# Designing a minibinder against a Planctomycetota sigma factor

The target is an RNA polymerase sigma factor from Planctomycetota, or possibly one domain of it. Its binding site spans several helices and adjoining loops, where nonpolar side chains lie among charged ones.

Target sequence: MITPLESEHQKVLLRNWARGNRESGEELLRQMLPGIYGLCYRILGRDADAQDAAQETFARMCAEIRKGTEIRDVRKWAATVAMNRSIDMKRVRGREVELEPELAPAAETADPLDRIDGENLRKWMEKLPERYRVVLHHHFYMDMKPQEIAEVMKLEAGTARVLLHRAIAALRKAAGQEKGTTEP

The binder is a helical miniprotein of 72 residues.

Starting sequence: SEVARRYRRFRARPREVIRRARRRYPELFAGPIGNDPERLRAVIRVLLEIADDPAVRDQARKYLEIVDVLFD

The predicted pose of the binder on its target:
Amino acid sequence: MITPLESEHQKVLLRNWARGNRESGEELLRQMLPGIYGLCYRILGRDADAQDAAQETFARMCAEIRKGTEIRDVRKWAATVAMNRSIDMKRVRGREVELEPELAPAAETADPLDRIDGENLRKWMEKLPERYRVVLHHHFYMDMKPQEIAEVMKLEAGTARVLLHRAIAALRKAAGQEKGTTEP
Amino acid sequence: SEVARRYRRFRARPREVIRRARRRYPELFAGPIGNDPERLRAVIRVLLEIADDPAVRDQARKYLEIVDVLFD
């Protein structure tokens, strides 16, 4: 599976969608959903909220396509919109929505790969600051290079590279703390 | 609504592949895997061998990359 070929395929799907091919639009949204949902989840921390933010992101994309707006880089565009919407939702919900103590992630039918590792990656990610979770998501799940991360997160490219390095180091520390100190 | 339905389908896809992997390689799944990176890599590579669905393969490759970065 080749990321550059996937990116070029997504450009073709977007172009065909803009020309009226609804099936191309549906396929593009299907391909983008895991990355966009995951980004929203890294910010919002709740399944229902992340679904709502992802839904609004794609609804905005549909509206822009109907208006004839040219979207140059659909991956960066969607990540920017999703991140901004999720931040706005978190701010509003932090003022209006009470914490729900019984909403444990372990009760969900989560990513089946988490079941192999017993939710360790999710637990380690939960210990990180939001900015670290977000930059790790852009890098590993959205296949973004530091320059692309910098554009989406509105950072200098050198700052994005340092942030990614720090986020990886923090994730390693969280993983190592669960293993203890005995490894030679 | 449409996004929610598509997302639920995406979340369900790897489950069959994992079930097949457990049946085919029960020794890999015997006992706790914990933070044993060699065993975890072996499990992920089996998932890559068995999975037909490109989305499941992509998810497994991303997880393998994370494991490699964490435990190099």

All structures and binding outcomes here are computational predictions, and none has been measured. Each variant is compared with the reference, the best design up to that point.

## Proline in place of Ile33

Binder Ile33 lies in a loop and only grazes target Ile116. With proline there, predicted binding is essentially unchanged, and the starting design remains the reference. Proline makes no lasting contact with the target, which suggests that the original contact contributes little.

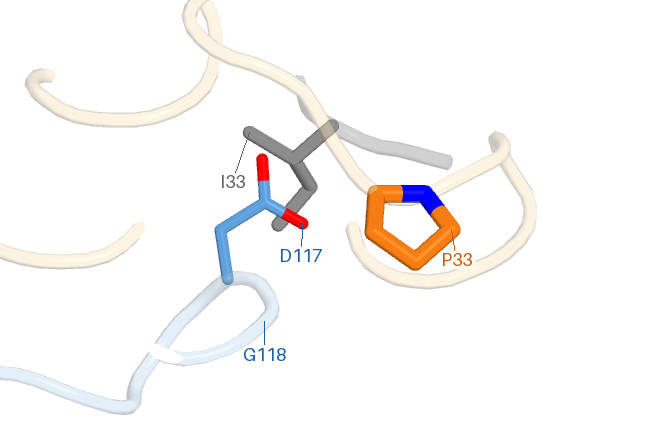
Proline in place of Ile33 near target Asp117 and Gly118, with the old side chain gray, the new one orange and target residues blue. Only one of the repeated predictions is pictured each time, with dashes for its possible hydrogen bonds; the text counts only contacts that most of the models share.

## Arginine in place of Tyr7

Tyr7, in the binder's first helix, rests against target Tyr37. The arginine variant ranks lower and is set aside. It cannot be placed confidently on the target, perhaps because a flexible, charged chain is a poor substitute for aromatic packing.

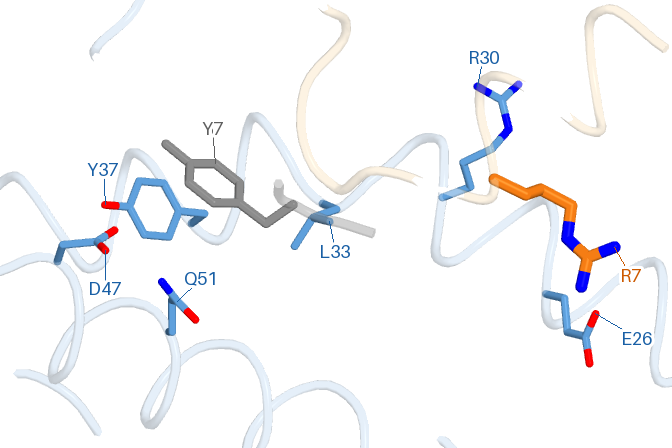
Arginine in place of Tyr7, with target Leu33, Tyr37 and Gln51.

## Arginine in place of Lys62

In binder helix 4, Lys62 touches target Tyr141 and forms a salt bridge with Asp143. Arginine leaves predicted affinity about level, so lysine stays. The new side chain keeps both contacts and adds hydrogen bonds to the target backbone at Phe140 and Tyr141. Either positive residue seems adequate.

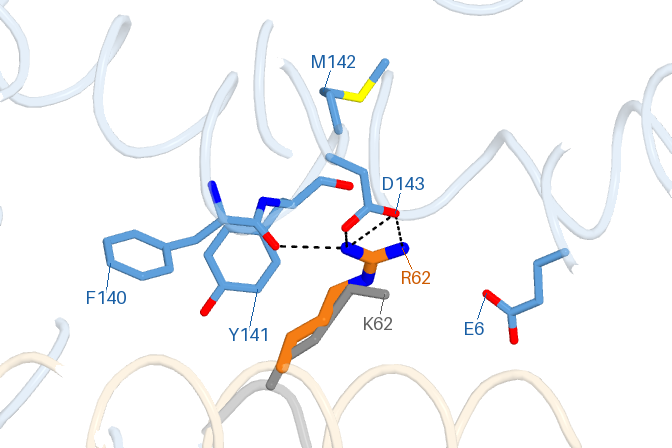
Arginine in place of Lys62, with target Phe140, Tyr141 and Asp143.

## Arginine in place of Tyr7, tyrosine in place of Phe10

Binder Tyr7 and Phe10 meet target Tyr37 and Pro34, respectively. With arginine at 7 and tyrosine at 10, predicted binding is weaker, and the pair is dropped. No reliable bound arrangement emerges. Arginine alone behaves similarly, so this says little about position 10.

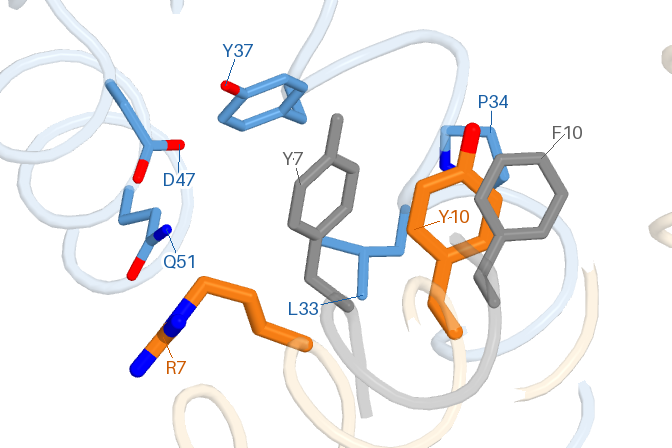
Arginine in place of Tyr7 and tyrosine in place of Phe10, with target Pro34 and Tyr37.

## Tyrosine in place of Phe10

This substitution adds a hydroxyl to the binder ring that lies against target Pro34. Predicted affinity increases, and the variant becomes the reference.

The ring still meets Pro34. Elsewhere, binder Arg11 and Gln59 gain contacts with target Thr109 and Pro112, respectively, while binder Ile18 loses target Leu113. Closer packing along the target loop may help, though the contacts show no direct role for the hydroxyl.

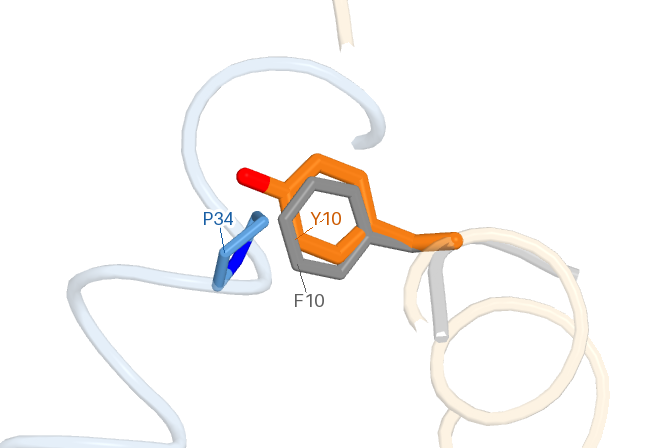
Tyrosine in place of Phe10, beside target Pro34.

## Phenylalanine in place of Tyr63, aspartate in place of Leu70

In binder helix 4, Tyr63 touches target Asp111, Leu113 and Leu121, while binder Leu70 sits against target Trp124, Leu171 and Arg172. With phenylalanine at 63 and aspartate at 70, the variant ranks far lower and is discarded. Its placement is uncertain. A charge in largely nonpolar surroundings is a plausible cause, but this variant cannot separate the two substitutions.

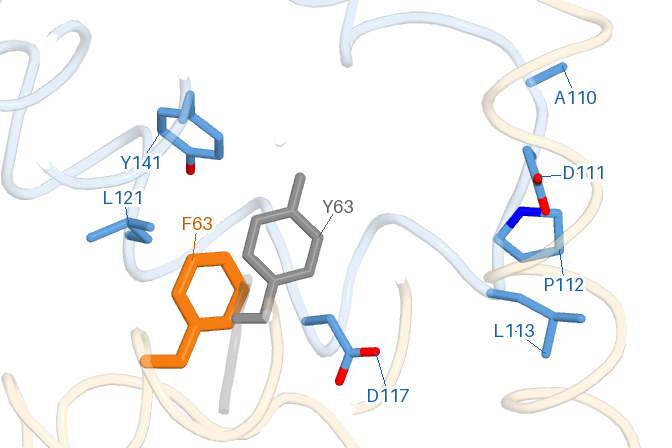
Phenylalanine in place of Tyr63, with target Asp111, Leu113 and Leu121.

## Alanine in place of Val69

Near the end of binder helix 4, Val69 contacts target Phe140 and Ile168, and its backbone hydrogen-bonds to Arg172. Alanine is predicted to diminish binding, so valine stays. The hydrogen bond and Phe140 contact survive, but the Ile168 contact disappears and the binder shifts, losing packing at target Thr109 and Pro112. A single methyl group probably fills this space too poorly.

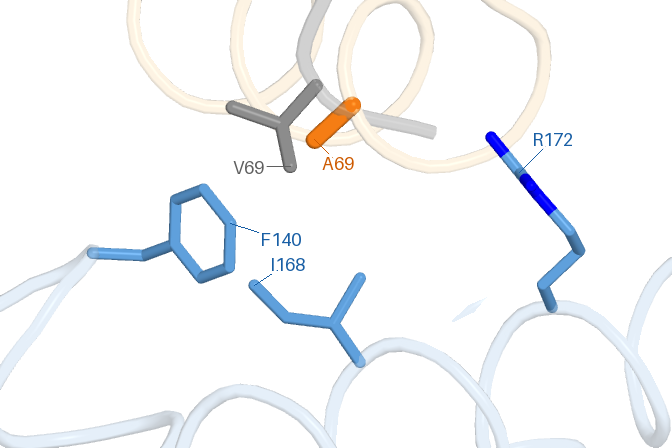
Alanine in place of Val69, with target Phe140, Ile168 and Arg172.

## Isoleucine in place of Tyr63

Isoleucine replaces the binder ring that reaches target Asp111, Leu113 and Leu121. Predicted affinity decreases, and the reference stands. The new residue only brushes target Leu113 and Asp117, and the binder moves. A short, branched side chain seems to lack the reach needed here.

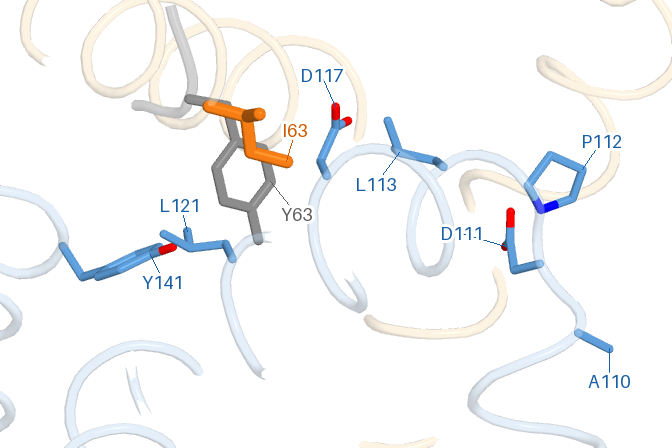
Isoleucine in place of Tyr63, with target Leu113, Asp117 and Leu121.

## Aspartate in place of Leu47

Leu47, in binder helix 3, makes a hydrophobic contact with target Ile116. With aspartate, predicted binding is far weaker, so leucine is retained. The variant has no dependable position on the target. Burying a carboxylate against isoleucine is likely costly, and aspartate may also unsettle the helix.

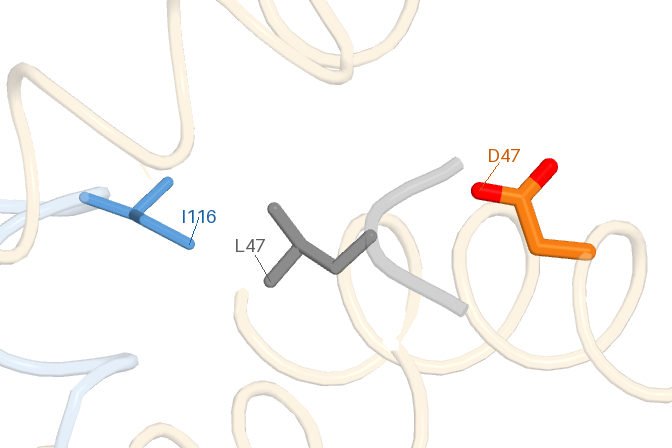
Aspartate in place of Leu47, beside target Ile116.

## Histidine in place of Tyr7, leucine in place of Gly34

Binder Tyr7 now touches target Leu33 and Tyr37, and the binder's loop residue Gly34 hydrogen-bonds through its backbone to target Asn120. Histidine and leucine together are predicted to diminish binding sharply, and neither is kept. The modelled complex is too uncertain to interpret. Histidine may pack less well, leucine may strain a loop suited to glycine, or both.

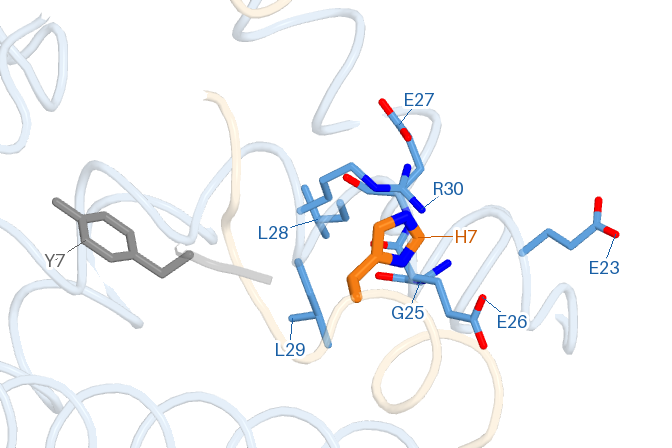
Histidine in place of Tyr7, with target Glu26, Leu29 and Arg30.

## Alanine in place of Pro14

Pro14 sits within binder helix 1, against target Pro112. With alanine, predicted binding is much stronger, making this the new reference.

Alanine keeps the Pro112 contact, but the binder settles differently: its Val3 gains target Ala54, and its Arg6 forms a salt bridge with target Glu26. Some contacts elsewhere are lost, and binder Glu2 approaches the like-charged Glu26. Proline lacks the amide hydrogen used in helical hydrogen bonding, so alanine may let the helix adopt a better-fitting shape.

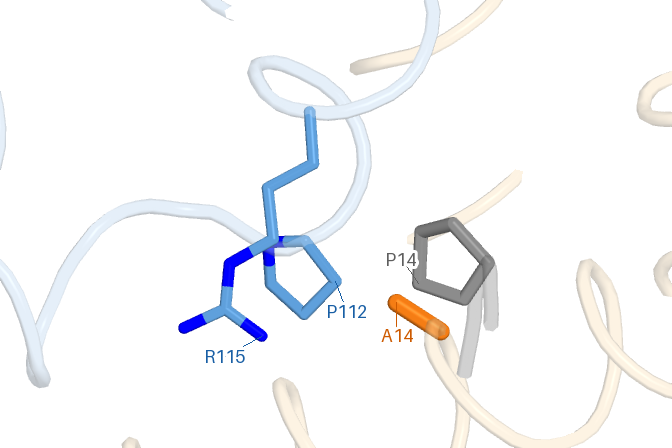
Alanine in place of Pro14, with target Pro112 and Arg115.

## Valine in place of Leu40 and of Ile66

Leu40, in binder helix 3, touches target Asp117. Ile66, in binder helix 4, meets target Leu121, Phe140 and Tyr141. With valine at both, the variant ranks about the same and is not adopted. All these contacts persist, suggesting that slightly smaller nonpolar residues suffice.

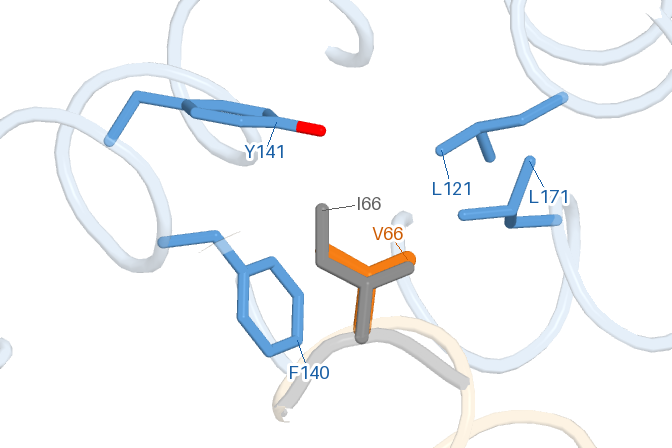
Valine in place of Ile66, with target Leu121, Phe140 and Tyr141.

## Asparagine in place of Asp58, lysine in place of Tyr63

In binder helix 4, Asp58 lies near another negative charge, target Glu6. Binder Tyr63 now contacts target Leu113, Ile116 and Leu121 and hydrogen-bonds to Asp117. Asparagine at 58 with lysine at 63 is predicted to boost binding, and both enter the reference.

Neutral asparagine rests against target Glu6. Lysine keeps the Leu113 contact and forms salt bridges with target Asp114 and Asp117. Relief of repulsion and new charge pairing are both plausible benefits, but neither substitution is tested alone.

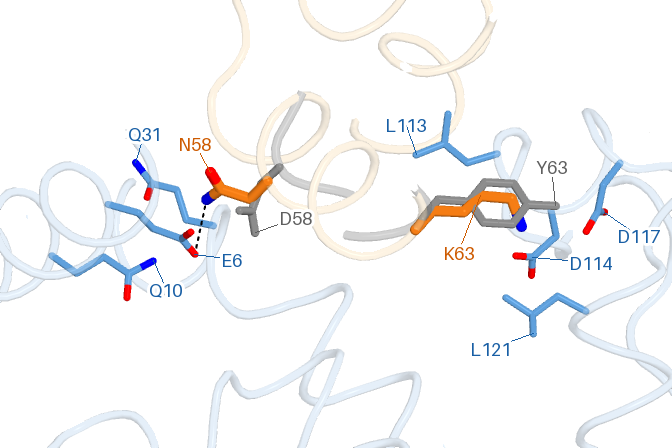
Asparagine in place of Asp58 and lysine in place of Tyr63, with target Glu6, Asp114 and Asp117.

## Lysine in place of Arg6

Arg6, in binder helix 1, pairs with target Glu26 and touches Leu29. Lysine makes little difference to predicted binding, so arginine remains. The salt bridge survives while the Leu29 contact goes, implying that charge matters more here than that packing.

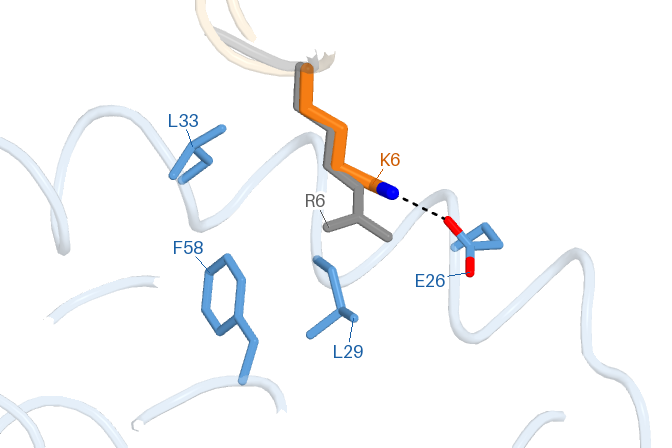
Lysine in place of Arg6, with target Glu26 and Leu29.

## Tryptophan in place of Tyr10

Binder Tyr10 now lies against target Pro34 and Asp111, hydrogen-bonding to the latter. With tryptophan, predicted affinity holds roughly steady, and tyrosine is kept. The larger ring adds target Pro112 to its contacts but loses the hydrogen bond, changes that may offset each other.

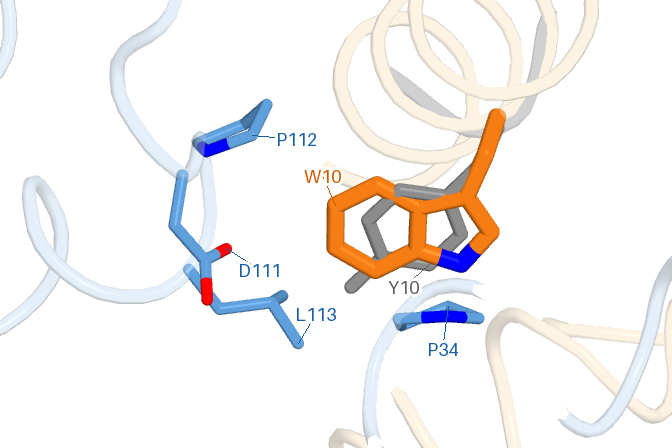
Tryptophan in place of Tyr10, with target Pro34, Asp111 and Pro112.

## Aspartate in place of Leu70

Here aspartate alone replaces the binder leucine nestled against target Trp124, Leu171 and Arg172. Predicted affinity decreases steeply, and the reference is unchanged. Aspartate still touches Trp124 and Leu171 and gains a backbone hydrogen bond to target Lys179, but loses Arg172. Contact alone is apparently not enough: nonpolar neighbours offer a carboxylate little in return for the water it sheds.

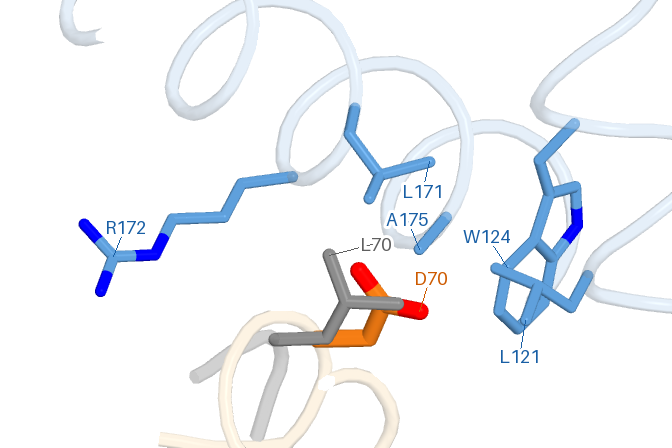
Aspartate in place of Leu70, with target Trp124, Leu171 and Arg172.

## The resulting design

The best design comes from the variant with asparagine in place of Asp58 and lysine in place of Tyr63. It also carries tyrosine in place of Phe10 and alanine in place of Pro14, and it ranks far higher than the start.

Final sequence: SEVARRYRRYRARAREVIRRARRRYPELFAGPIGNDPERLRAVIRVLLEIADDPAVRNQARKKLEIVDVLFD

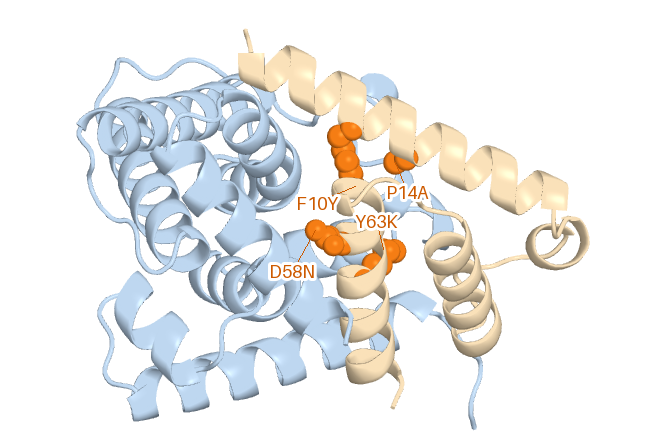
The final complex, with the target pale blue, the binder pale orange and side chains that differ from the start as orange spheres.

## What this target wants from a binder

Along binder helix 1, the predictions favor tyrosine at 7 against target Leu33 and Tyr37, tyrosine or tryptophan at 10 against target Pro34, and alanine over proline at 14.

They also favor nonpolar anchors: binder Leu47 on target Ile116, isoleucine or valine at 66 and valine at 69 around target Phe140, and binder Leu70 against target Trp124 and Leu171.

Near the target's acidic residues, they favor lysine or arginine at binder positions 6 and 62, facing target Glu26 and Asp143, respectively. Binder Asn58 and Lys63 are favored as a pair, facing target Glu6 and the Asp114–Asp117 patch.

The predictions argue against aspartate at binder positions 47 or 70, arginine at 7, histidine at 7 combined with leucine at 34, and side chains that appear too short for their sites, such as isoleucine at 63 and alanine at 69.